The target is a DUF2922 domain-containing protein from Clostridia.

Target sequence: MSIINQKDLVLTYKKEDDSHYSLTVADYKDGITDAEVKTGAQAILTQDIFAPGGMDLTALVSAKRVDKTTTDVSLAN

Starting nanobody, numbered sequentially along the chain: QVQLVESGGGVVQPGRSLRLSCAASGFTGKIIWLGWYRQAPGKQRELVASINIVFGYLNYADSVKGRFTISRDNSKNTMYLQMNSLKPEDTAVYYCATIVKDSSTDELDRHWGQGTQVTVSS

The predicted pose of the binder on its target:
């Protein structure tokens, strides 16, 4: 039996043209708080030259924890 | 008040290495982001490498990927930029920068060092 755990943060930002950009932060630390997530995600907005596709990010739209647990089903009796 | 002190700059031949250091002191909050910027004559300042401390996320400019490595030593509040395989186009003033979350206002404040010159020429 195996258990696979995946722990990602998905951060969604708005760009200058109102389109969205999503950044995935893999293997986020255990016990990260909502306040810490907001602080880290907001720090990305203050970087002068972070410009995916040549456009600056203008706002943080959402942040989501995405936790996936995969567990085998036993077929033995 | 926050002070950032860069060191390790100098004049080197192409293909050589340099290690820049940035020591941070005087902050009353948490350092949440560390980065190195550079500015060559006649060009805009550009982000070279950064650490998002909250996430542990590293970012590098495409022009330095595979050659430069950013790191930090938490015990000394010191950030490093290891620059290998230096090229003449890496010639610039290199600035360290931090973002500090102020414990009293909860605001994010960016702070800059004074810069250290790196010159790559024969």
């Amino acid at each position: 039996m195996s258990i696979i755990n995946q722990k990602d943060l998905v951060l969604t930002y708005k760009k200058e043209d109102d389109s969205h950009y999503s950044l995935t932060v893999a293997d986020y630390k255990d016990g990260i708080t909502d306040a810490e997530v907001k602080t880290g995600a907001q720090a990305i907005l203050t970087q002068d030259i972070f410009a995916p596709g040549g456009m600056d990010l203008t706002a943080l739209v959402s942040a989501k924890r995405v936790d996936k647990t995969t567990t085998d089903v036993s077929l033995a009796n | 008040q926050v002070q950032l002190v860069e060191s390790g700059g100098g004049v080197v031949q192409p293909g050589r290495s340099l290690r820049l250091s940035c020591a941070a002191s005087g902050f009353t909050g948490k350092i949440i982001w560390l980065g190195w910027y550079r500015q060559a004559p006649g060009k805009q300042r550009e982000l070279v490498a950064s650490i998002n401390i909250v996430f542990g996320y590293l970012n590098y400019a495409d022009s330095v990927k595979g050659r430069f490595t950013i790191s930090r030593d938490n015990s000394k509040n010191t950030m490093y930029l290891q620059m290998n395989s230096l090229k003449p186009e890496d010639t610039a003033v290199y600035y360290c920068a931090t973002i500090v979350k102020d414990s009293s206002t909860d605001e994010l404040d960016r702070h800059w060092g004074q810069g250290t010159q790196v010159t790559v020429s024969s």

All structures and binding outcomes below are computational predictions, and none has been tested by experiment.

Trial 1 makes the CDR2 replacements V54I and F55L, and the modelled interface improves over the starting design. Ile54 keeps valine's contacts with target Glu36 and Gly40 and also reaches Thr39 on the same helix. Leu55 retains target Val25 and Gly40 but gives up phenylalanine's reach to Leu9, Leu11, Ile32, Val37 and Ala41. Elsewhere, binder Tyr37 gains a hydrogen bond to target Gln47, so a shift in seating may offset the losses. Both replacements are carried forward, and this design becomes the incumbent.

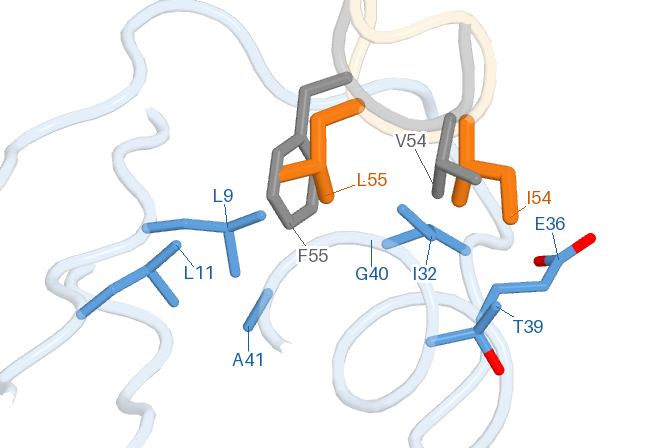
F55L and V54I are shown near target Leu9, Leu11, Glu36, Thr39 and Gly40, with old side chains gray, new ones orange and target residues blue. Here and below, any dashes link polar atoms that lie close in one sampled model; the text counts only contacts that most of the models share.

Trial 2 combines L55W with Y57G, and predicted binding is greatly reduced. In the incumbent, Leu55 touches target Val25 and Gly40, while Tyr57 covers the target strand residues Leu23 and Val25. The variant cannot be placed reliably. Tryptophan may crowd the site, and glycine removes the side chain covering the strand, but their effects cannot be separated.

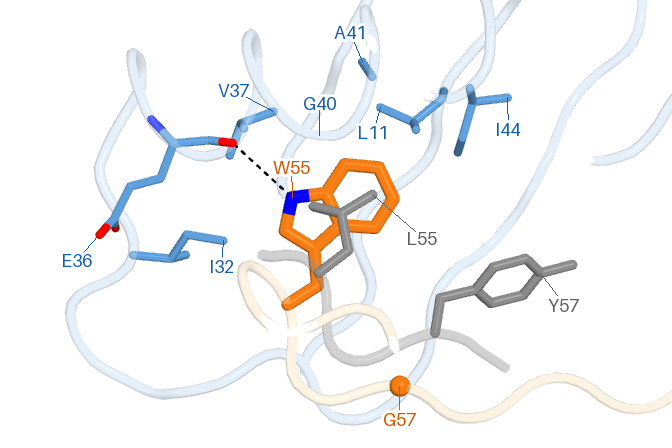
L55W and Y57G are shown with target Leu11, Val37, Gly40 and Ile44.

Trial 3 introduces I54Y, I99W and R110Y, a set strongly disfavored by the calculation. The original residues all meet the target helix: Ile54 at Glu36, Thr39 and Gly40, Ile99 at Ala43, Thr46 and Gln47, and Arg110 through a hydrogen bond to the Thr46 backbone. No dependable arrangement emerges for the variant. The combined aromatic bulk may be too great, although no single ring can be blamed.

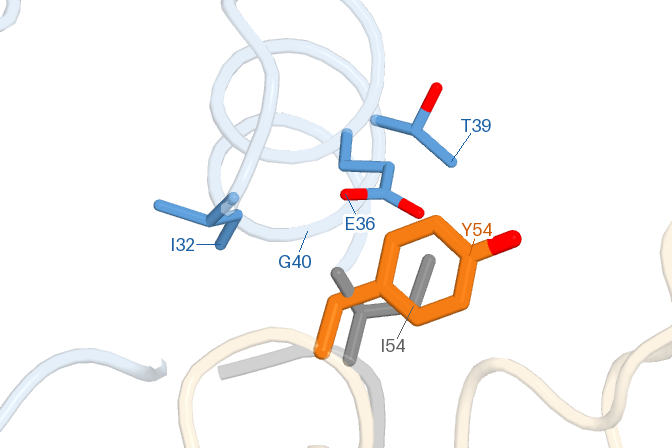
I54Y is drawn beside target Ile32, Glu36, Thr39 and Gly40.

Trial 4 tests K101Y in CDR3 and leaves predicted binding essentially unchanged. Lys101 only grazes target Thr39, whereas tyrosine rests against it. The fuller contact brings no evident benefit, and the incumbent keeps its lysine.

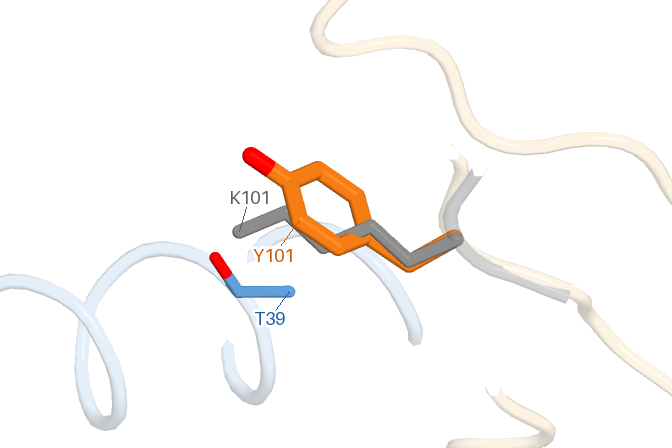
K101Y is shown next to target Thr39.

With N52F in trial 5, the modelled interface deteriorates sharply. Asn52 in CDR2 forms a hydrogen bond to the backbone of target Gly40, where the absence of a side chain allows a close approach to the helix. Phenylalanine cannot make that bond and is probably too large for the space. The variant has no trustworthy binding geometry.

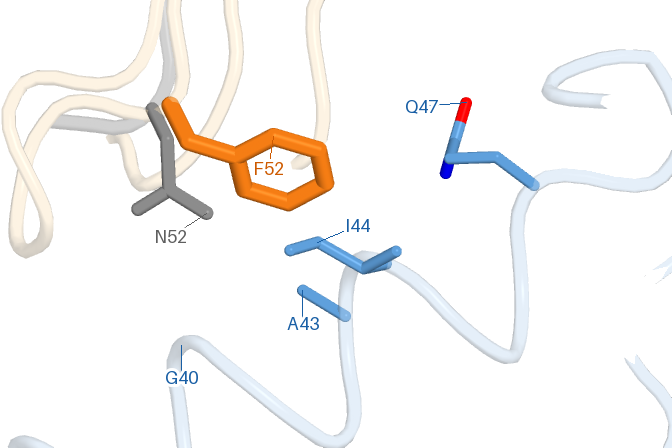
N52F appears with target Gly40, Ala43, Ile44 and Gln47.

Trial 6 pairs L55I with Y57V and underperforms in silico by a wide margin. The incumbent's Leu55 and Tyr57 together span target Leu23, Val25 and Gly40, but the variant's placement is too uncertain to assign contacts. Both new residues are hydrophobic, so that property alone appears insufficient. As in trial 2, shortening residue 57 may uncover the strand, though position 55 again changes with it.

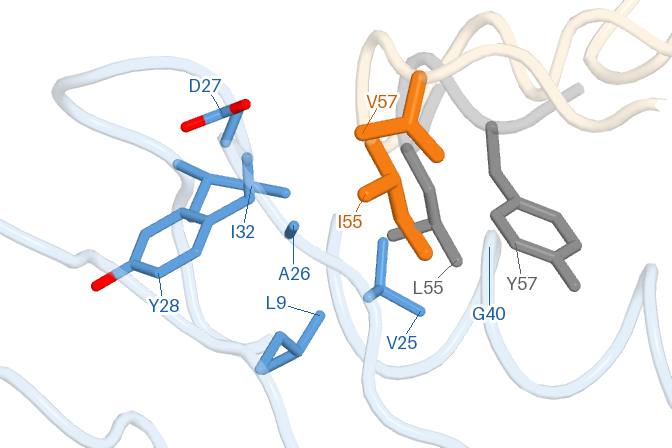
L55I and Y57V are displayed with target Leu9, Val25, Tyr28 and Gly40.

Trial 7 makes the single CDR1 replacement W33L, which is predicted to strengthen binding. Trp33 lies against target Gln47, while leucine touches both Gln47 and Ala43. Binder Ser50 and Arg110 gain hydrogen bonds to target Gln47, the latter to its backbone, and binder Ile32 picks up target Thr39, although Ile54 loses target Gly40. The smaller side chain plausibly lets the helix settle better against the nanobody. Leu33 joins the incumbent.

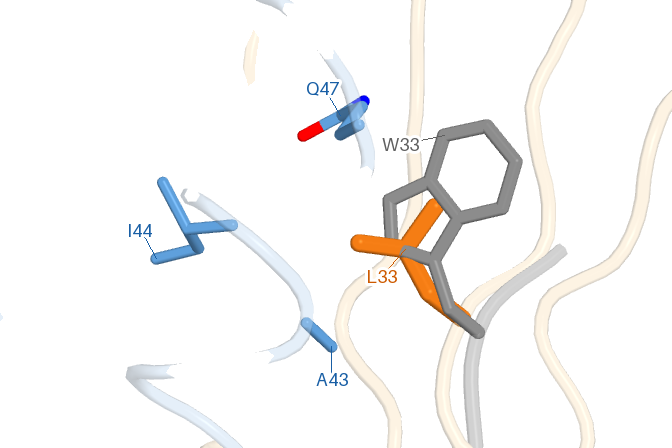
W33L is shown alongside target Ala43, Ile44 and Gln47.

In trial 8, L55E and L108I are predicted to weaken binding severely. Beforehand, Leu55 meets target Val25 and Gly40, and Leu108 in CDR3 meets target Gln42 and Ala43. Afterwards, no reliable complex is obtained. Burying a carboxylate in the nonpolar surroundings of position 55 is a likely cost, but altered branching at 108 may contribute.

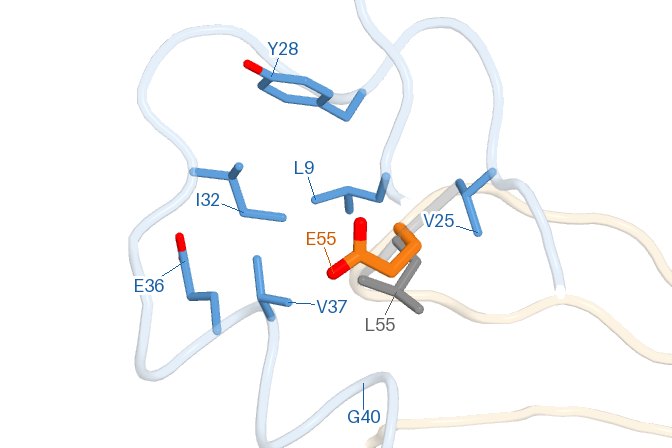
L55E is overlaid on the earlier design's pose, near target Leu9, Val25, Val37 and Gly40.

Trial 9 combines S50F, N52D and R110V, and it outperforms the incumbent in silico. Binder Phe50 exchanges serine's hydrogen bond to target Gln47 for packing against Ile44, Gln47 and Met55. Asp52 stays against target Gly40 without asparagine's hydrogen bond. Val110 gives up arginine's bonds to the target backbone at Thr46 and Gln47 and touches target Phe50.

Binder Leu33, Tyr37 and Trp112 also gain contacts with target Ile44, Ala51 and Phe50, respectively. Broader nonpolar contact seems to outweigh the lost hydrogen bonds, though no replacement is isolated. All three enter the incumbent.

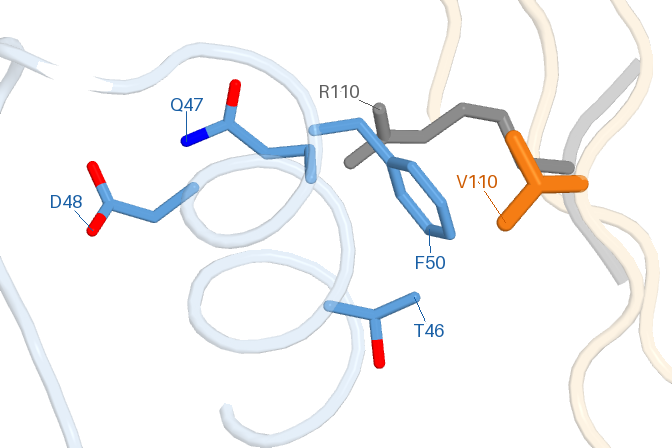
R110V is drawn with target Thr46, Gln47, Asp48 and Phe50.

Trial 10 applies L55I alone, and the calculation shows no clear preference. Isoleucine keeps target Val25 and Gly40 and adds Leu9, while binder Trp112 loses target Phe50. This tolerance points toward Y57V as the liability in trial 6, with the caveat that the surrounding design has since changed. Leu55 stays.

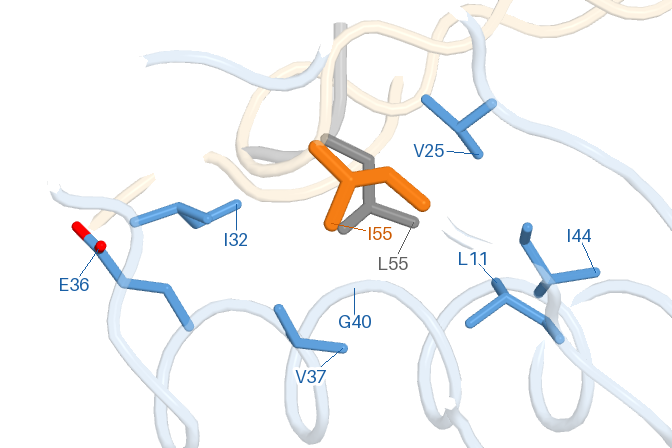
L55I appears among target Leu11, Val25, Val37, Gly40 and Ile44.

Trial 11 places I99E and L108R in CDR3, and predicted binding is reduced. Glu99 retains target Ala43 and Thr46 but loses isoleucine's contact with Gln47. Arg108 forms a hydrogen bond to target Gln42 but lacks leucine's contact with Ala43. Charged groups are costly to remove from water, and the new bond probably does not repay that cost and the lost packing.

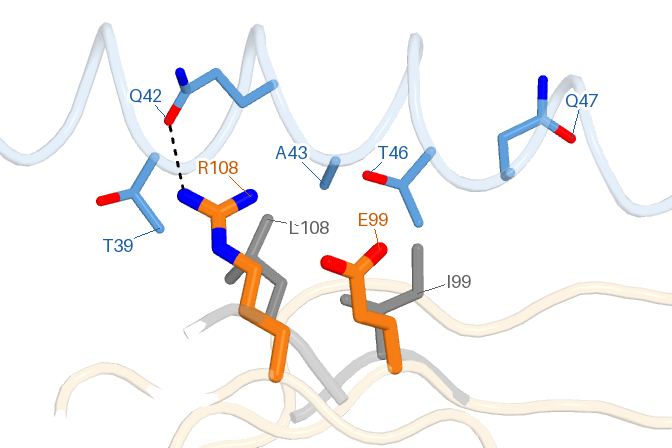
L108R and I99E are shown along target Gln42, Ala43, Thr46 and Gln47.

Under Y57D, I99Q and L108T in trial 12, the modelled interface deteriorates. Tyr57 spans target Leu23, Val25 and Ile44, whereas aspartate reaches only Val25. Gln99 gains a hydrogen bond to the backbone of target Ala43 but loses Gln47. Thr108 makes no lasting contact where leucine meets target Gln42 and Ala43. Again, an added polar bond appears not to compensate for reduced hydrophobic coverage.

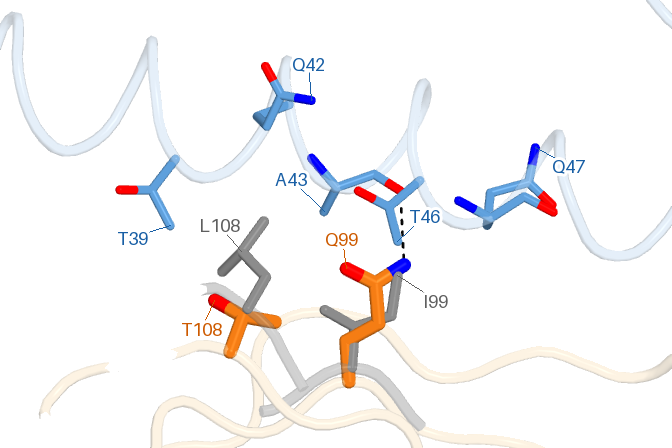
I99Q and L108T are displayed with target Gln42, Ala43, Thr46 and Gln47.

Trial 13 introduces L108F and V110Y, which perform about as well as the incumbent in silico. Phe108 adds target Thr39 to leucine's contacts, and Tyr110 reaches target Ile49 as well as Phe50, while binder Ile99 loses target Thr46. Both positions seem to have room for a ring, which makes Tyr110 a less likely cause of the result in trial 3. Neither replacement is kept.

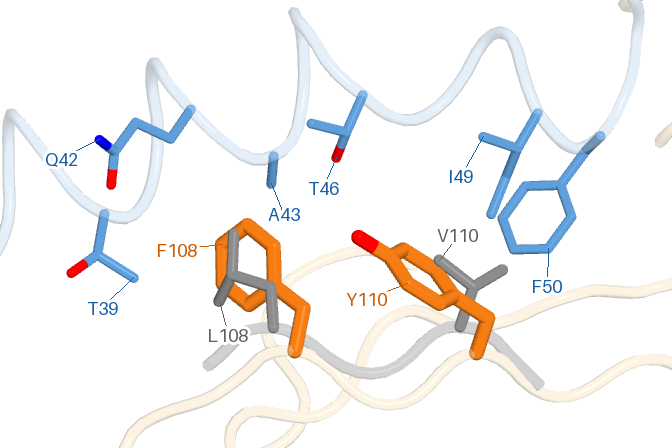
L108F and V110Y are drawn near target Thr39, Gln42, Ala43, Ile49 and Phe50.

Trial 14 tests I32H in CDR1, and the calculation disfavors it. Binder Ile32 bridges target Thr39 and Ala43, one helical turn apart, but histidine touches only Thr39. The flat, more polar ring probably fits the alanine methyl group less well than an aliphatic side chain does.

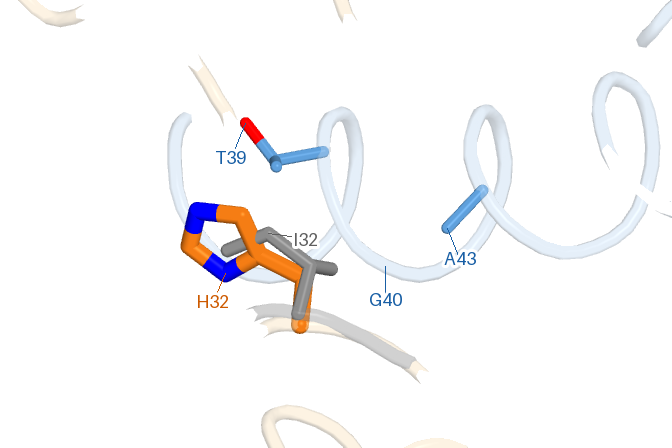
I32H is shown beside target Thr39, Gly40 and Ala43.

In trial 15, L33V, I54L and I99L are predicted to weaken binding. The shorter Val33 keeps target Ala43 and Gln47 but loses Ile44, and binder Leu108 loses target Gln42. Leu54 and Leu99 preserve the isoleucine contacts and add target Gly40 and Phe50, respectively. These mixed changes do not clearly explain the result.

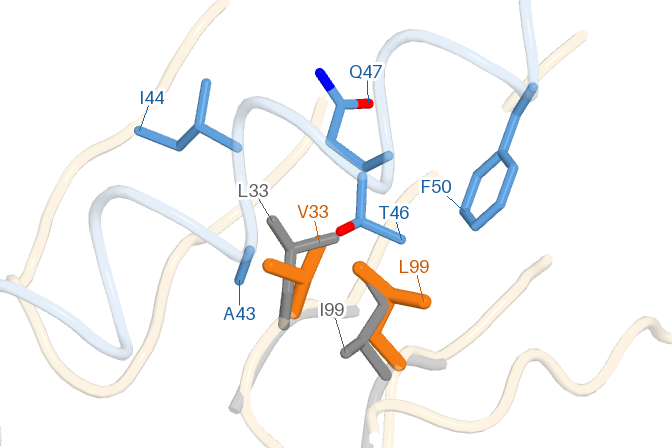
I99L and L33V appear with target Ala43, Ile44, Thr46, Gln47 and Phe50.

Trial 16 combines I32L, L33F and I54L and underperforms in silico. Leu32 keeps target Thr39 but loses Ala43, and Phe33 keeps target Gln47 but loses Ala43 and Ile44. Leu54 again adds target Gly40. Binder Leu108 also leaves target Ala43, and Lys101 loses a hydrogen bond to target Thr39. A ring at position 33 may hold the helix away, consistent with trial 7, though the other replacements could share responsibility.

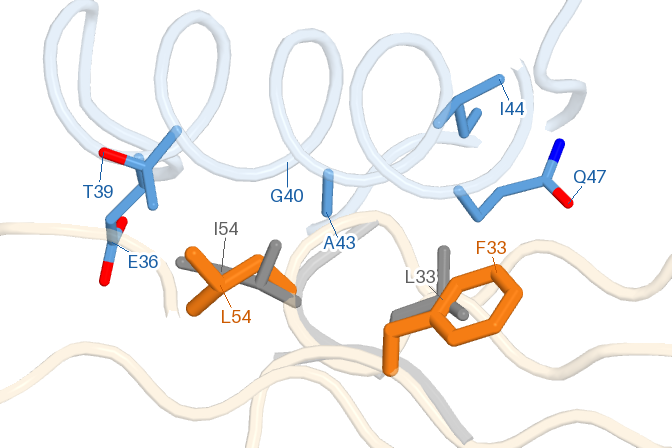
I54L and L33F are shown with target Glu36, Thr39, Gly40, Ala43, Ile44 and Gln47.

The best design overall is the incumbent from trial 9, carrying W33L, S50F, N52D, V54I, F55L and R110V. Its predicted binding is greatly improved over the start, and its interface is modelled with confidence.

Final nanobody: QVQLVESGGGVVQPGRSLRLSCAASGFTGKIILLGWYRQAPGKQRELVAFIDIILGYLNYADSVKGRFTISRDNSKNTMYLQMNSLKPEDTAVYYCATIVKDSSTDELDVHWGQGTQVTVSS

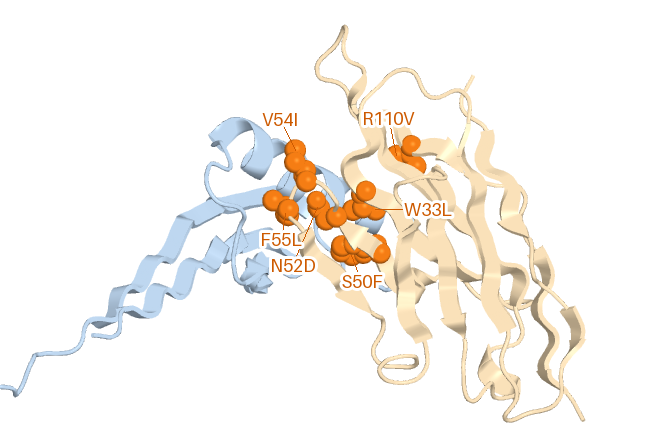
The whole final complex is shown with the target pale blue, the binder pale orange and the side chains that differ from the start as orange spheres.

The predictions favor a binder that covers the target helix from Glu36 to Gln47 with closely fitting, mostly nonpolar side chains. Binder Ile32, Leu33, Ile99 and Leu108 surround target Ala43, and single replacements support isoleucine over histidine at 32 and leucine over tryptophan at 33. Toward the start of the helix, the favored binder has Ile54, a compact residue at 52 against target Gly40, and leucine or isoleucine at 55, with Tyr57 covering target Leu23 and Val25. At the other end, binder Phe50 lies against target Ile44 and Met55, while Val110 and Trp112 meet target Phe50. Binder Tyr37 and Lys101 supply hydrogen bonds to target Gln47 and Thr39, respectively.

Aromatic residues at binder positions 101, 108 and 110 are tolerated without predicted gain. The calculations argue against a large ring at 52. Less directly, because these changes come in combinations, they also disfavor shortening Tyr57, placing tryptophan or a charge at 55, replacing Ile54 with leucine or tyrosine, and trading the hydrophobic contacts at 99 and 108 for polar ones.